Q: The target is Gin, an inhibitor of sigma-G from Bacillales: MVFCPFCEQGVVCKAKVKRLNKVIFICDECDTVWRTPEINDKVDCEPFDIYMEKYGIRGLWSELEDINRNW

The starting binder is a nanobody: QVQLVESGGGLVQAGGSLRLSCAVSGRTEDIRINGWFRQAPGKEREFVAGINVISGRTYVADSAKGRFTISRDNAKNSVYLQMDSLKPEDTALYYCAARPQGRFGEYPSASEYDYWGQGTQVTVSS

A model of the two together, with the target as the first chain:
């Protein structure tokens, strides 16, 4: 498991955004998103809703599939 | 597009227990955080407990720690507040609330919750 370095509360999950067919890494507590598996605090990360807004999609976890906490 | 309906309130003796239920319907997949708030006459609405639907993490206000437990049944889309060792100070109208965002765990702030139920009265007699 990878603990979120941003909020220090959640677990970073590997998931796929269904409508984009893109893999992201997302905290299950604070919704912070990384585009790559290098999970470090506050660098190259953004809120899920901000990430999804670029594609015109609401930042809802129902848009994700293949959610894996043990990647 | 989320509806919340509380039940389970009532009159109970001090030291007793009560379990509140909140039925969540509508676009339930949009909900990240469920919370319980309460409001006594003449006071501001205050946070009691919250649960992150995705992570399962819970937060309980200091006034309720060790006495109240929040839980969720995902299959039934229902949220529960188990209240033990009740005190007259717990007398209030109890509200179920929900919000769609999971950022930074700001569970205690009522202004962050988008959906509210009508409330269920809890009265604790001495």
């Amino acid at each position: 498991m990878v603990f979120c370095p941003f909020c220090e509360q959640g677990v970073v999950c590997k998931a796929k955004v269904k409508r984009l067919n893109k893999v992201i890494f997302i905290c299950d507590e604070c919704d912070t998103v990384w585009r790559t598996p290098e999970i470090n605090d506050k660098v190259d990360c953004e809120p899920f809703d901000i990430y999804m807004e670029k594609y015109g999609i609401r930042g809802l976890w129902s848009e994700l599939e293949d959610i894996n906490r043990n990647w | 597009q989320v509806q919340l309906v509380e039940s389970g309130g009532g009159l109970v003796q001090a030291g007793g227990s009560l379990r509140l239920s909140c039925a969540v319907s509508g676009r339930t997949e949009d909900i990240r955080i469920n919370g319980w708030f309460r409001q006594a006459p003449g006071k501001e609405r205050e946070f009691v407990a919250g649960i992150n639907v995705i992570s399962g993490r819970t937060y309980v206000a200091d006034s309720a720690k060790g006495r109240f437990t929040i839980s969720r049944d995902n299959a039934k889309n229902s949220v529960y507040l188990q209240m033990d060792s009740l005190k007259p100070e717990d007398t209030a109208l109890y509200y179920c609330a929900a919000r769609p965002q999971g950022r930074f765990g700001e569970y205690p702030s009522a202004s962050e919750y988008d959906y509210w139920g009508q409330g269920t009265q809890v009265t604790v007699s001495s």

Where does it sit?

A: Against target loop residues D28, E29 and C30 and strand residue D31, with Q9 and the helical D49 and W61 also in the site. Structures and mutation effects alike come from computed predictions rather than measurements. Numbering is sequential along each chain.

Q: Taking the start as the reference, is R32E/S55Y a gain or a loss for binding?

A: Seemingly a large loss, with no reliable pose predicted. In CDR1, R32 forms a salt bridge with target D31 and rests on W61; in CDR2, S55 hydrogen-bonds to target E29. Glutamate may be repelled by this acidic patch and tyrosine may crowd it, but their effects cannot be separated.

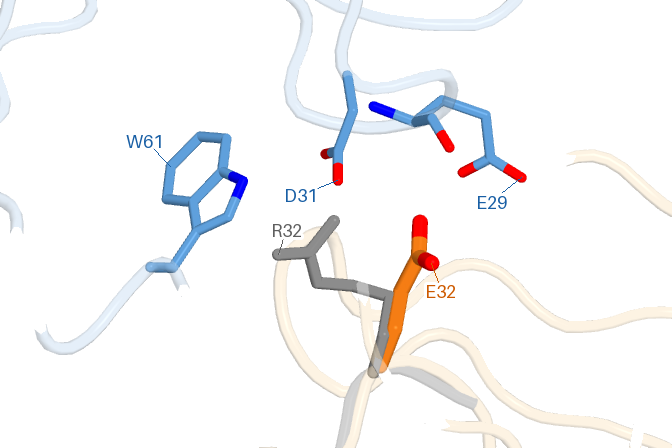
R32E laid onto the reference pose, with the old side chain gray, the new one orange, and target E29, D31 and W61 blue. Throughout, dashed lines are the polar contacts of just the one model drawn; the text counts only contacts that most of the models share.

Q: Does N52T, in CDR2, weaken binding?

A: No, predicted binding looks unaffected, and the reference stays. Asparagine hydrogen-bonds to target E29 and the D28 backbone, whereas threonine only leans on E29. New contacts, including a salt bridge from binder D114 to target R58, may compensate.

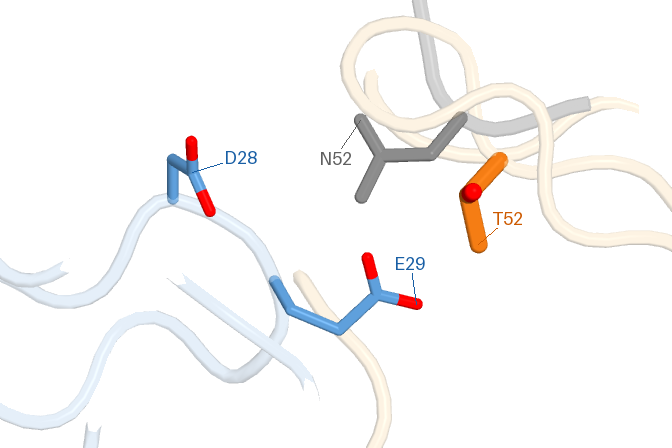
N52T beside target D28 and E29.

Q: How would you describe the impact of P100L/F104W, in CDR3?

A: Positive, by prediction, so this becomes the reference. F104 only grazes target E29 and C30, while the larger tryptophan settles against C30. Neither residue at 100 makes a lasting contact, though this step cannot show which mutation helps.

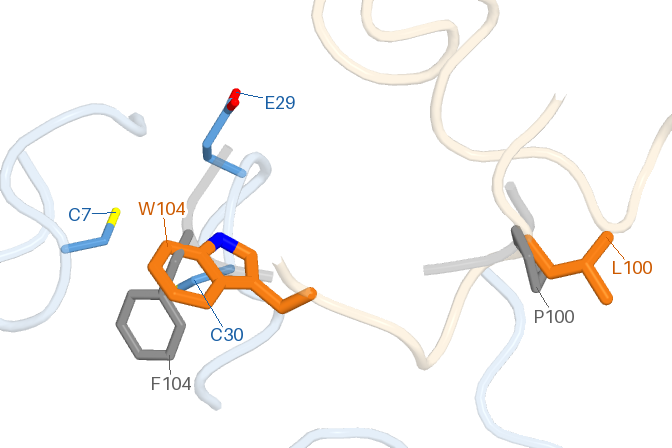
P100L/F104W near target C7, E29 and C30, with the old binder laid onto the new pose.

Q: Does R57F/Y59R bind less well than the reference?

A: Yes, far less well in the prediction. In CDR2, R57 forms salt bridges with target D28 and E29, and Y59 hydrogen-bonds to target Q9. Their replacements hardly reach the target, so moving the positive charge to 59 apparently cannot stand in for those bonds.

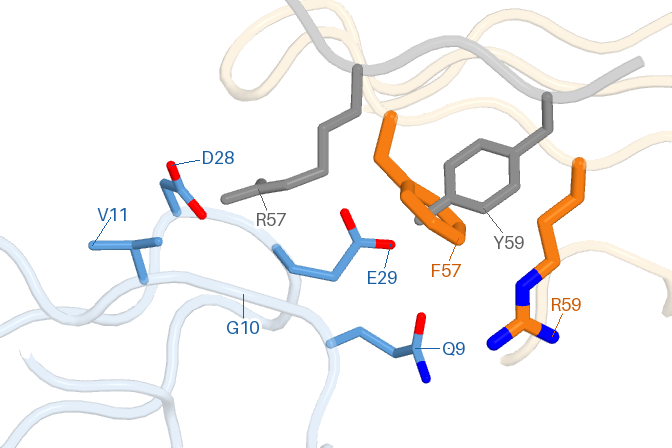
R57F/Y59R with target Q9, D28 and E29.

Q: Is R27E/I54Y a gain or a loss?

A: A heavy predicted loss, leaving no dependable pose. Binder R27, in CDR1, lies near the like-charged target R58, so glutamate looks reasonable there. But I54, in CDR2, nestles against target W61, with a backbone hydrogen bond to R69, and tyrosine may fit poorly. Either mutation could be responsible.

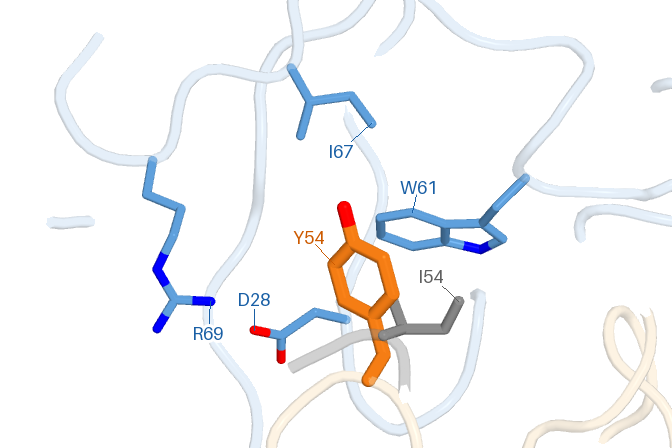
I54Y among target D28, W61, I67 and R69.

Q: Does R27G/Y107H weaken binding?

A: Yes, it is predicted to. Glycine removes the charge near target R58 and makes no stable contact. In CDR3, Y107 lies against target E29 and hydrogen-bonds to it, while the shorter histidine merely brushes Q9. That loss may outweigh any relief from repulsion.

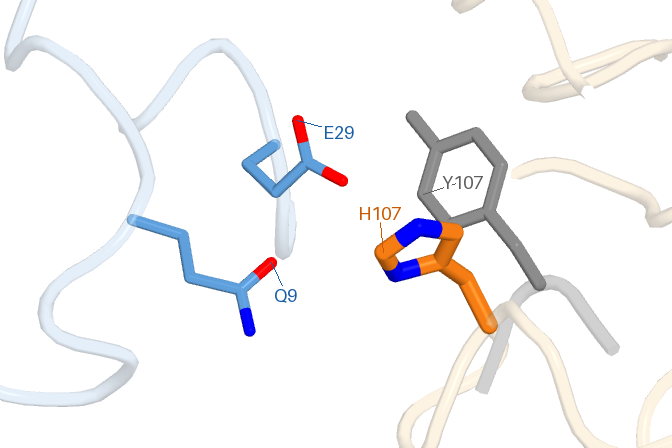
Y107H near target Q9 and E29.

Q: What is the impact of R57L?

A: Negative, according to the prediction. Leucine lies against target Q9 and E29 but cannot reproduce arginine's salt bridges to D28 and E29. Nonpolar contact seems a poor substitute beside this acidic loop.

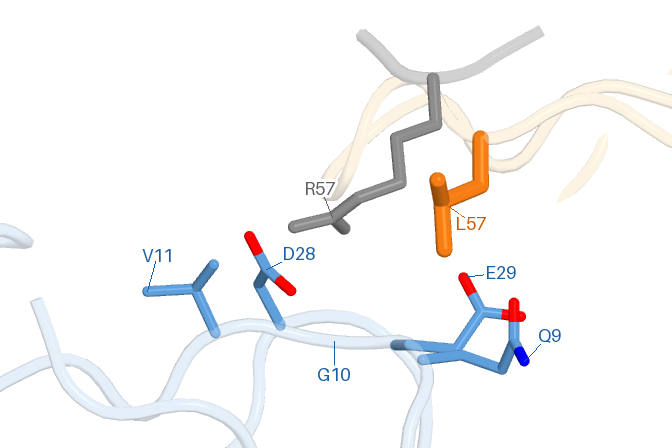
R57L alongside target Q9, D28 and E29.

Q: Does R32K/V53T bind less well than the reference?

A: No, it is predicted to bind better and becomes the reference. Lysine keeps arginine's salt bridge to target D31 and hydrogen bond to the D28 backbone, and adds close contact with E29 and D31, perhaps because its smaller tip fits more snugly. Binder G102 also gains backbone hydrogen bonds to target D31 and F48. Position 53, in CDR2, has no persistent contact either way, and its share is unknown.

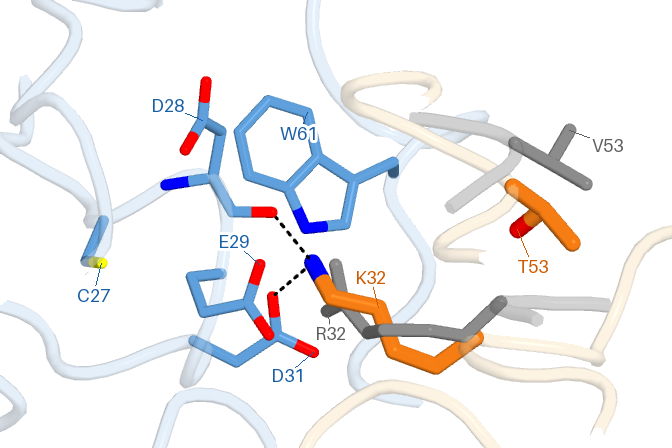
R32K/V53T with target D28, E29, D31 and W61.

Q: Is D30S/G102Y a gain or a loss?

A: Seemingly a large loss; the prediction cannot place the binder with confidence. In CDR1, D30 pairs with target R58 and touches L60. In CDR3, the G102 backbone hydrogen-bonds to target D31, F48 and D49. Serine gives up the charge, and tyrosine may obstruct that close backbone approach.

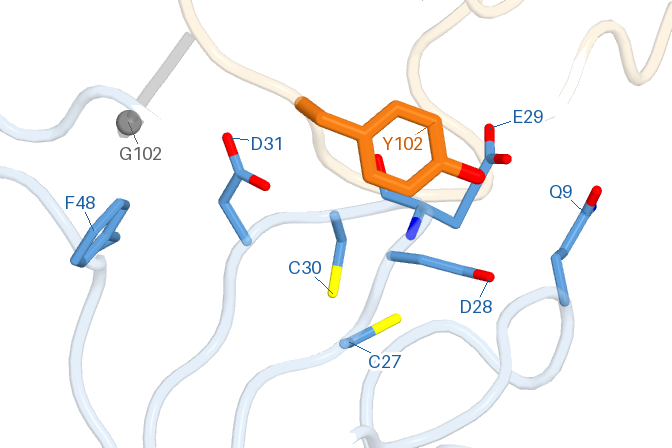
G102Y laid onto the reference pose, near target C30, D31 and F48.

Q: Does reverting with W104F weaken binding?

A: No, computed binding is about the same, and W104 stays. In this reference, tryptophan only skims target C30; phenylalanine contacts F6 and C30 and makes a backbone hydrogen bond with C30. Either ring seems to serve, which cautions against crediting the earlier gain to tryptophan alone.

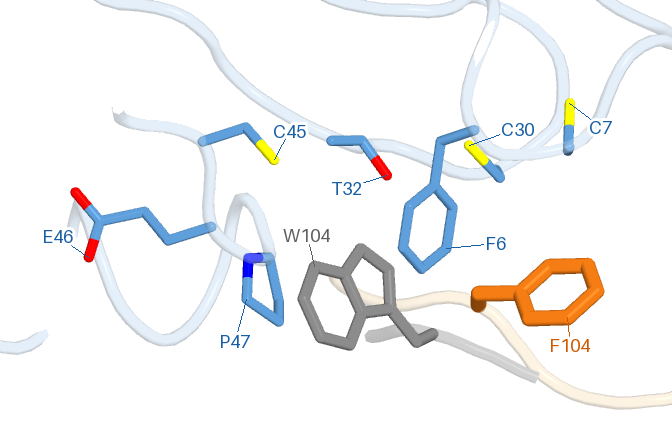
W104F among target F6, C30, T32 and P47.

Q: How would you describe the impact of N52R/R103N?

A: Strongly negative, as modelled. R52 trades asparagine's hydrogen bonds for a salt bridge with target E29, while position 103, in CDR3, makes only glancing contact before and after. The pose shifts, and binder D30 loses target R58 and L60. Extra charge pairing apparently need not help if the fit is disturbed.

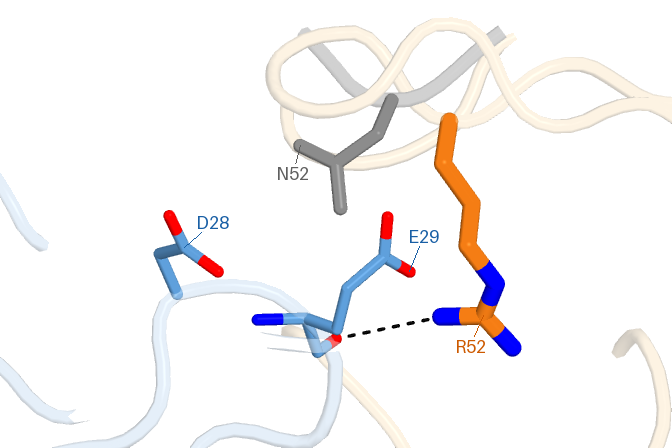
N52R beside target D28 and E29.

Q: Does K32R bind less well than the reference?

A: Yes, predicted binding is far weaker. Arginine still bridges to target D31, but lysine's close fit against E29 and D31 disappears, and binder Y59 loses its hold on target E29. Since T53 remains, this step isolates lysine's advantage, which seems to be shape rather than charge.

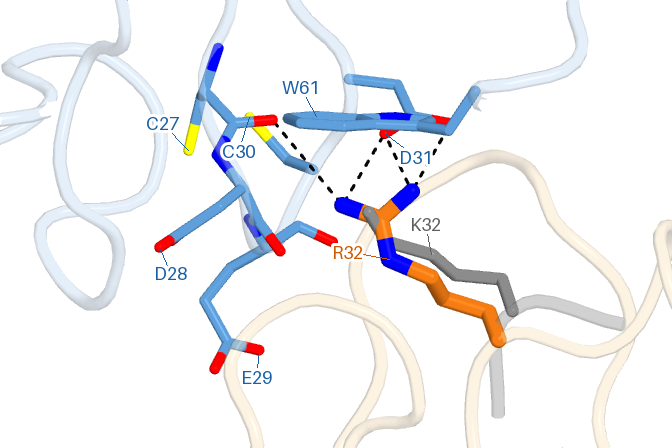
K32R with target D28, E29, D31 and W61.

Q: Is N52H a gain or a loss?

A: A predicted loss. Histidine bonds to the target E29 backbone in place of asparagine's bonds to D28 and E29, and binder K32 loses contacts with both those residues. The ring may unsettle the neighboring fit in a way the smaller threonine does not.

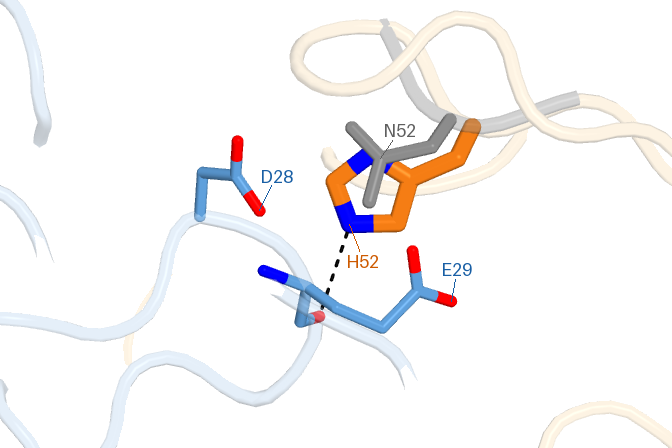
N52H next to target D28 and E29.

Q: Does S111G, in CDR3, weaken binding?

A: No, it strengthens predicted binding and becomes the reference. Neither residue holds a target contact, so local contacts do not explain it. Elsewhere, binder N52 and S55 gain hydrogen bonds to target E29, while binder D30 and R57 lose salt bridges to target R58 and D28. Glycine's flexibility may let the loops resettle.

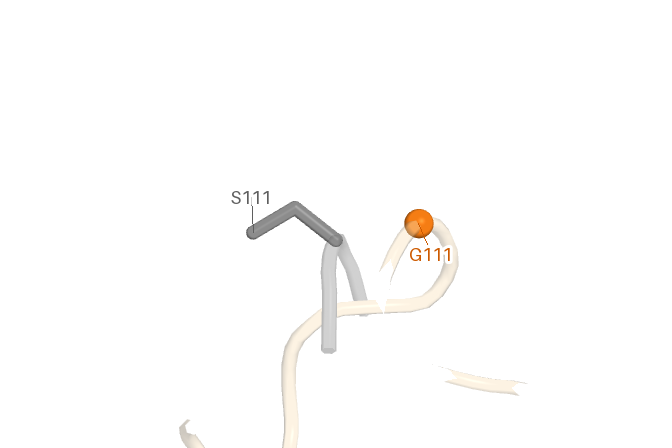
S111G, with no target residue close enough to draw.

Q: What impact does S55K/G102F have?

A: A very negative one in the prediction, with no trustworthy pose. S55 touches target D28 and hydrogen-bonds to E29, and lysine may be too long there despite its suitable charge. Phenylalanine could also block the backbone bonds from binder G102 to target D31, F48 and D49.

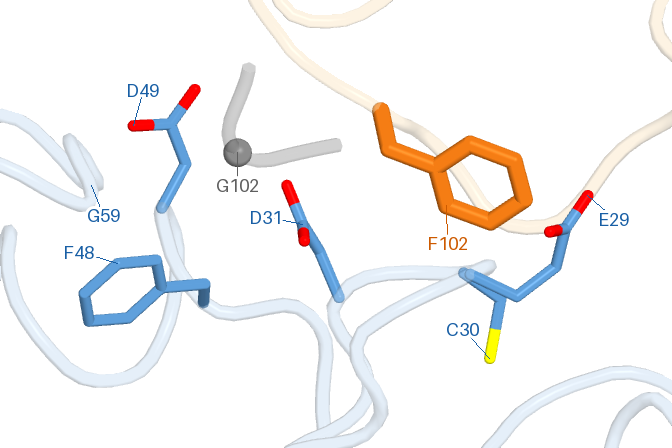
G102F laid onto the reference pose, near target D31, F48 and D49.

Q: Does Y59N bind less well than the reference?

A: No, it is expected to bind about as well, and Y59 is kept. Tyrosine rests on target E29 and hydrogen-bonds to it; asparagine loses touch. Binder Y107 picks up a hydrogen bond to that same glutamate, possibly covering the loss.

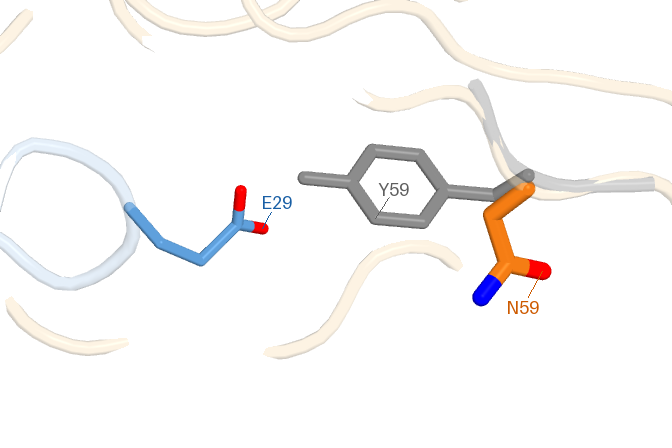
Y59N near target E29.

Q: Is I54Y/G102Y a gain or a loss?

A: A large computed loss. Y54 keeps isoleucine's contacts with target W61 and R69 but loses D28. Y102 leans on target C30, without glycine's backbone bonds to D31, F48 and D49. This suggests 102 needs to stay small, though neither mutation is isolated.

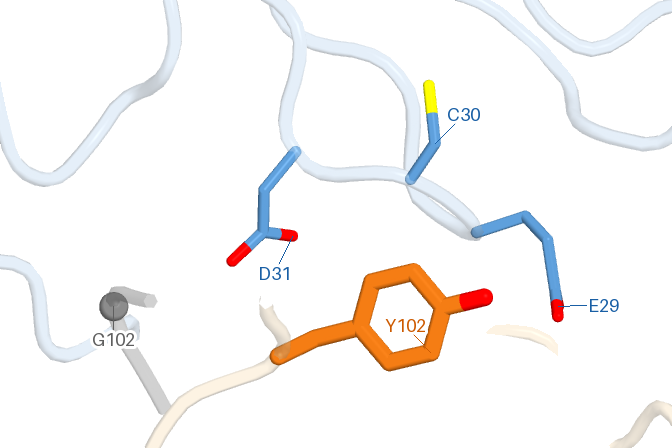
G102Y near target E29, C30 and D31, with the old binder laid onto the new pose.

Q: Does I54F/Q101L weaken binding?

A: Yes, sharply, by prediction. F54 still touches target D28 and W61 and reaches I67, but the backbone bond to R69 is gone. In CDR3, Q101 lies against target W61 and hydrogen-bonds to its backbone; leucine's side chain cannot make that bond and meets target D49 instead. Both lost bonds may matter.

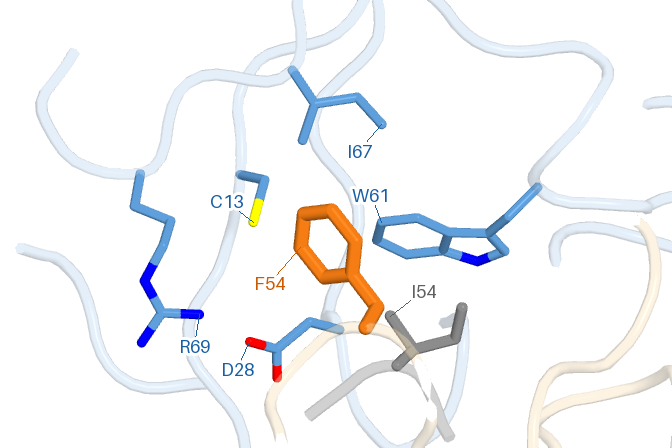
I54F among target D28, W61, I67 and R69.

Q: Which design comes out best overall?

A: The one carrying R32K/V53T/P100L/F104W/S111G. It has a confidently modelled interface and is predicted to bind far better than the start.

Its sequence is: QVQLVESGGGLVQAGGSLRLSCAVSGRTEDIKINGWFRQAPGKEREFVAGINTISGRTYVADSAKGRFTISRDNAKNSVYLQMDSLKPEDTALYYCAARLQGRWGEYPSAGEYDYWGQGTQVTVSS

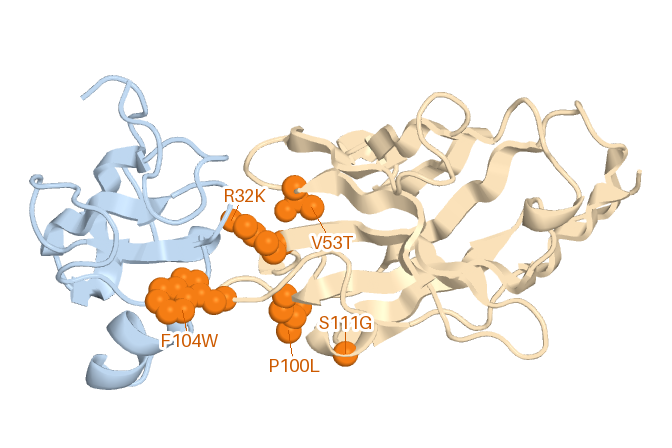
The final complex, with the target pale blue, the binder pale orange and the mutated side chains as orange spheres.

Q: What does this target want from a binder?

A: The predictions favor well-fitted polar groups around the target's acidic D28, E29 and D31. On the binder, that means lysine rather than arginine at 32, arginine rather than leucine at 57, and a small polar residue at 52 and probably 55. I54 and Q101 cover target W61, and G102 brings the backbone against target D31, F48 and D49. Position 104 accepts tryptophan or phenylalanine, 59 tolerates asparagine, and glycine is favored at 111 without a direct contact.

They argue against histidine at 52 and, more tentatively, against acid at 32, bulk at 55 and aromatic rings at 54 or 102. Every variant with one of those latter changes fares far worse, but each also carries a second mutation.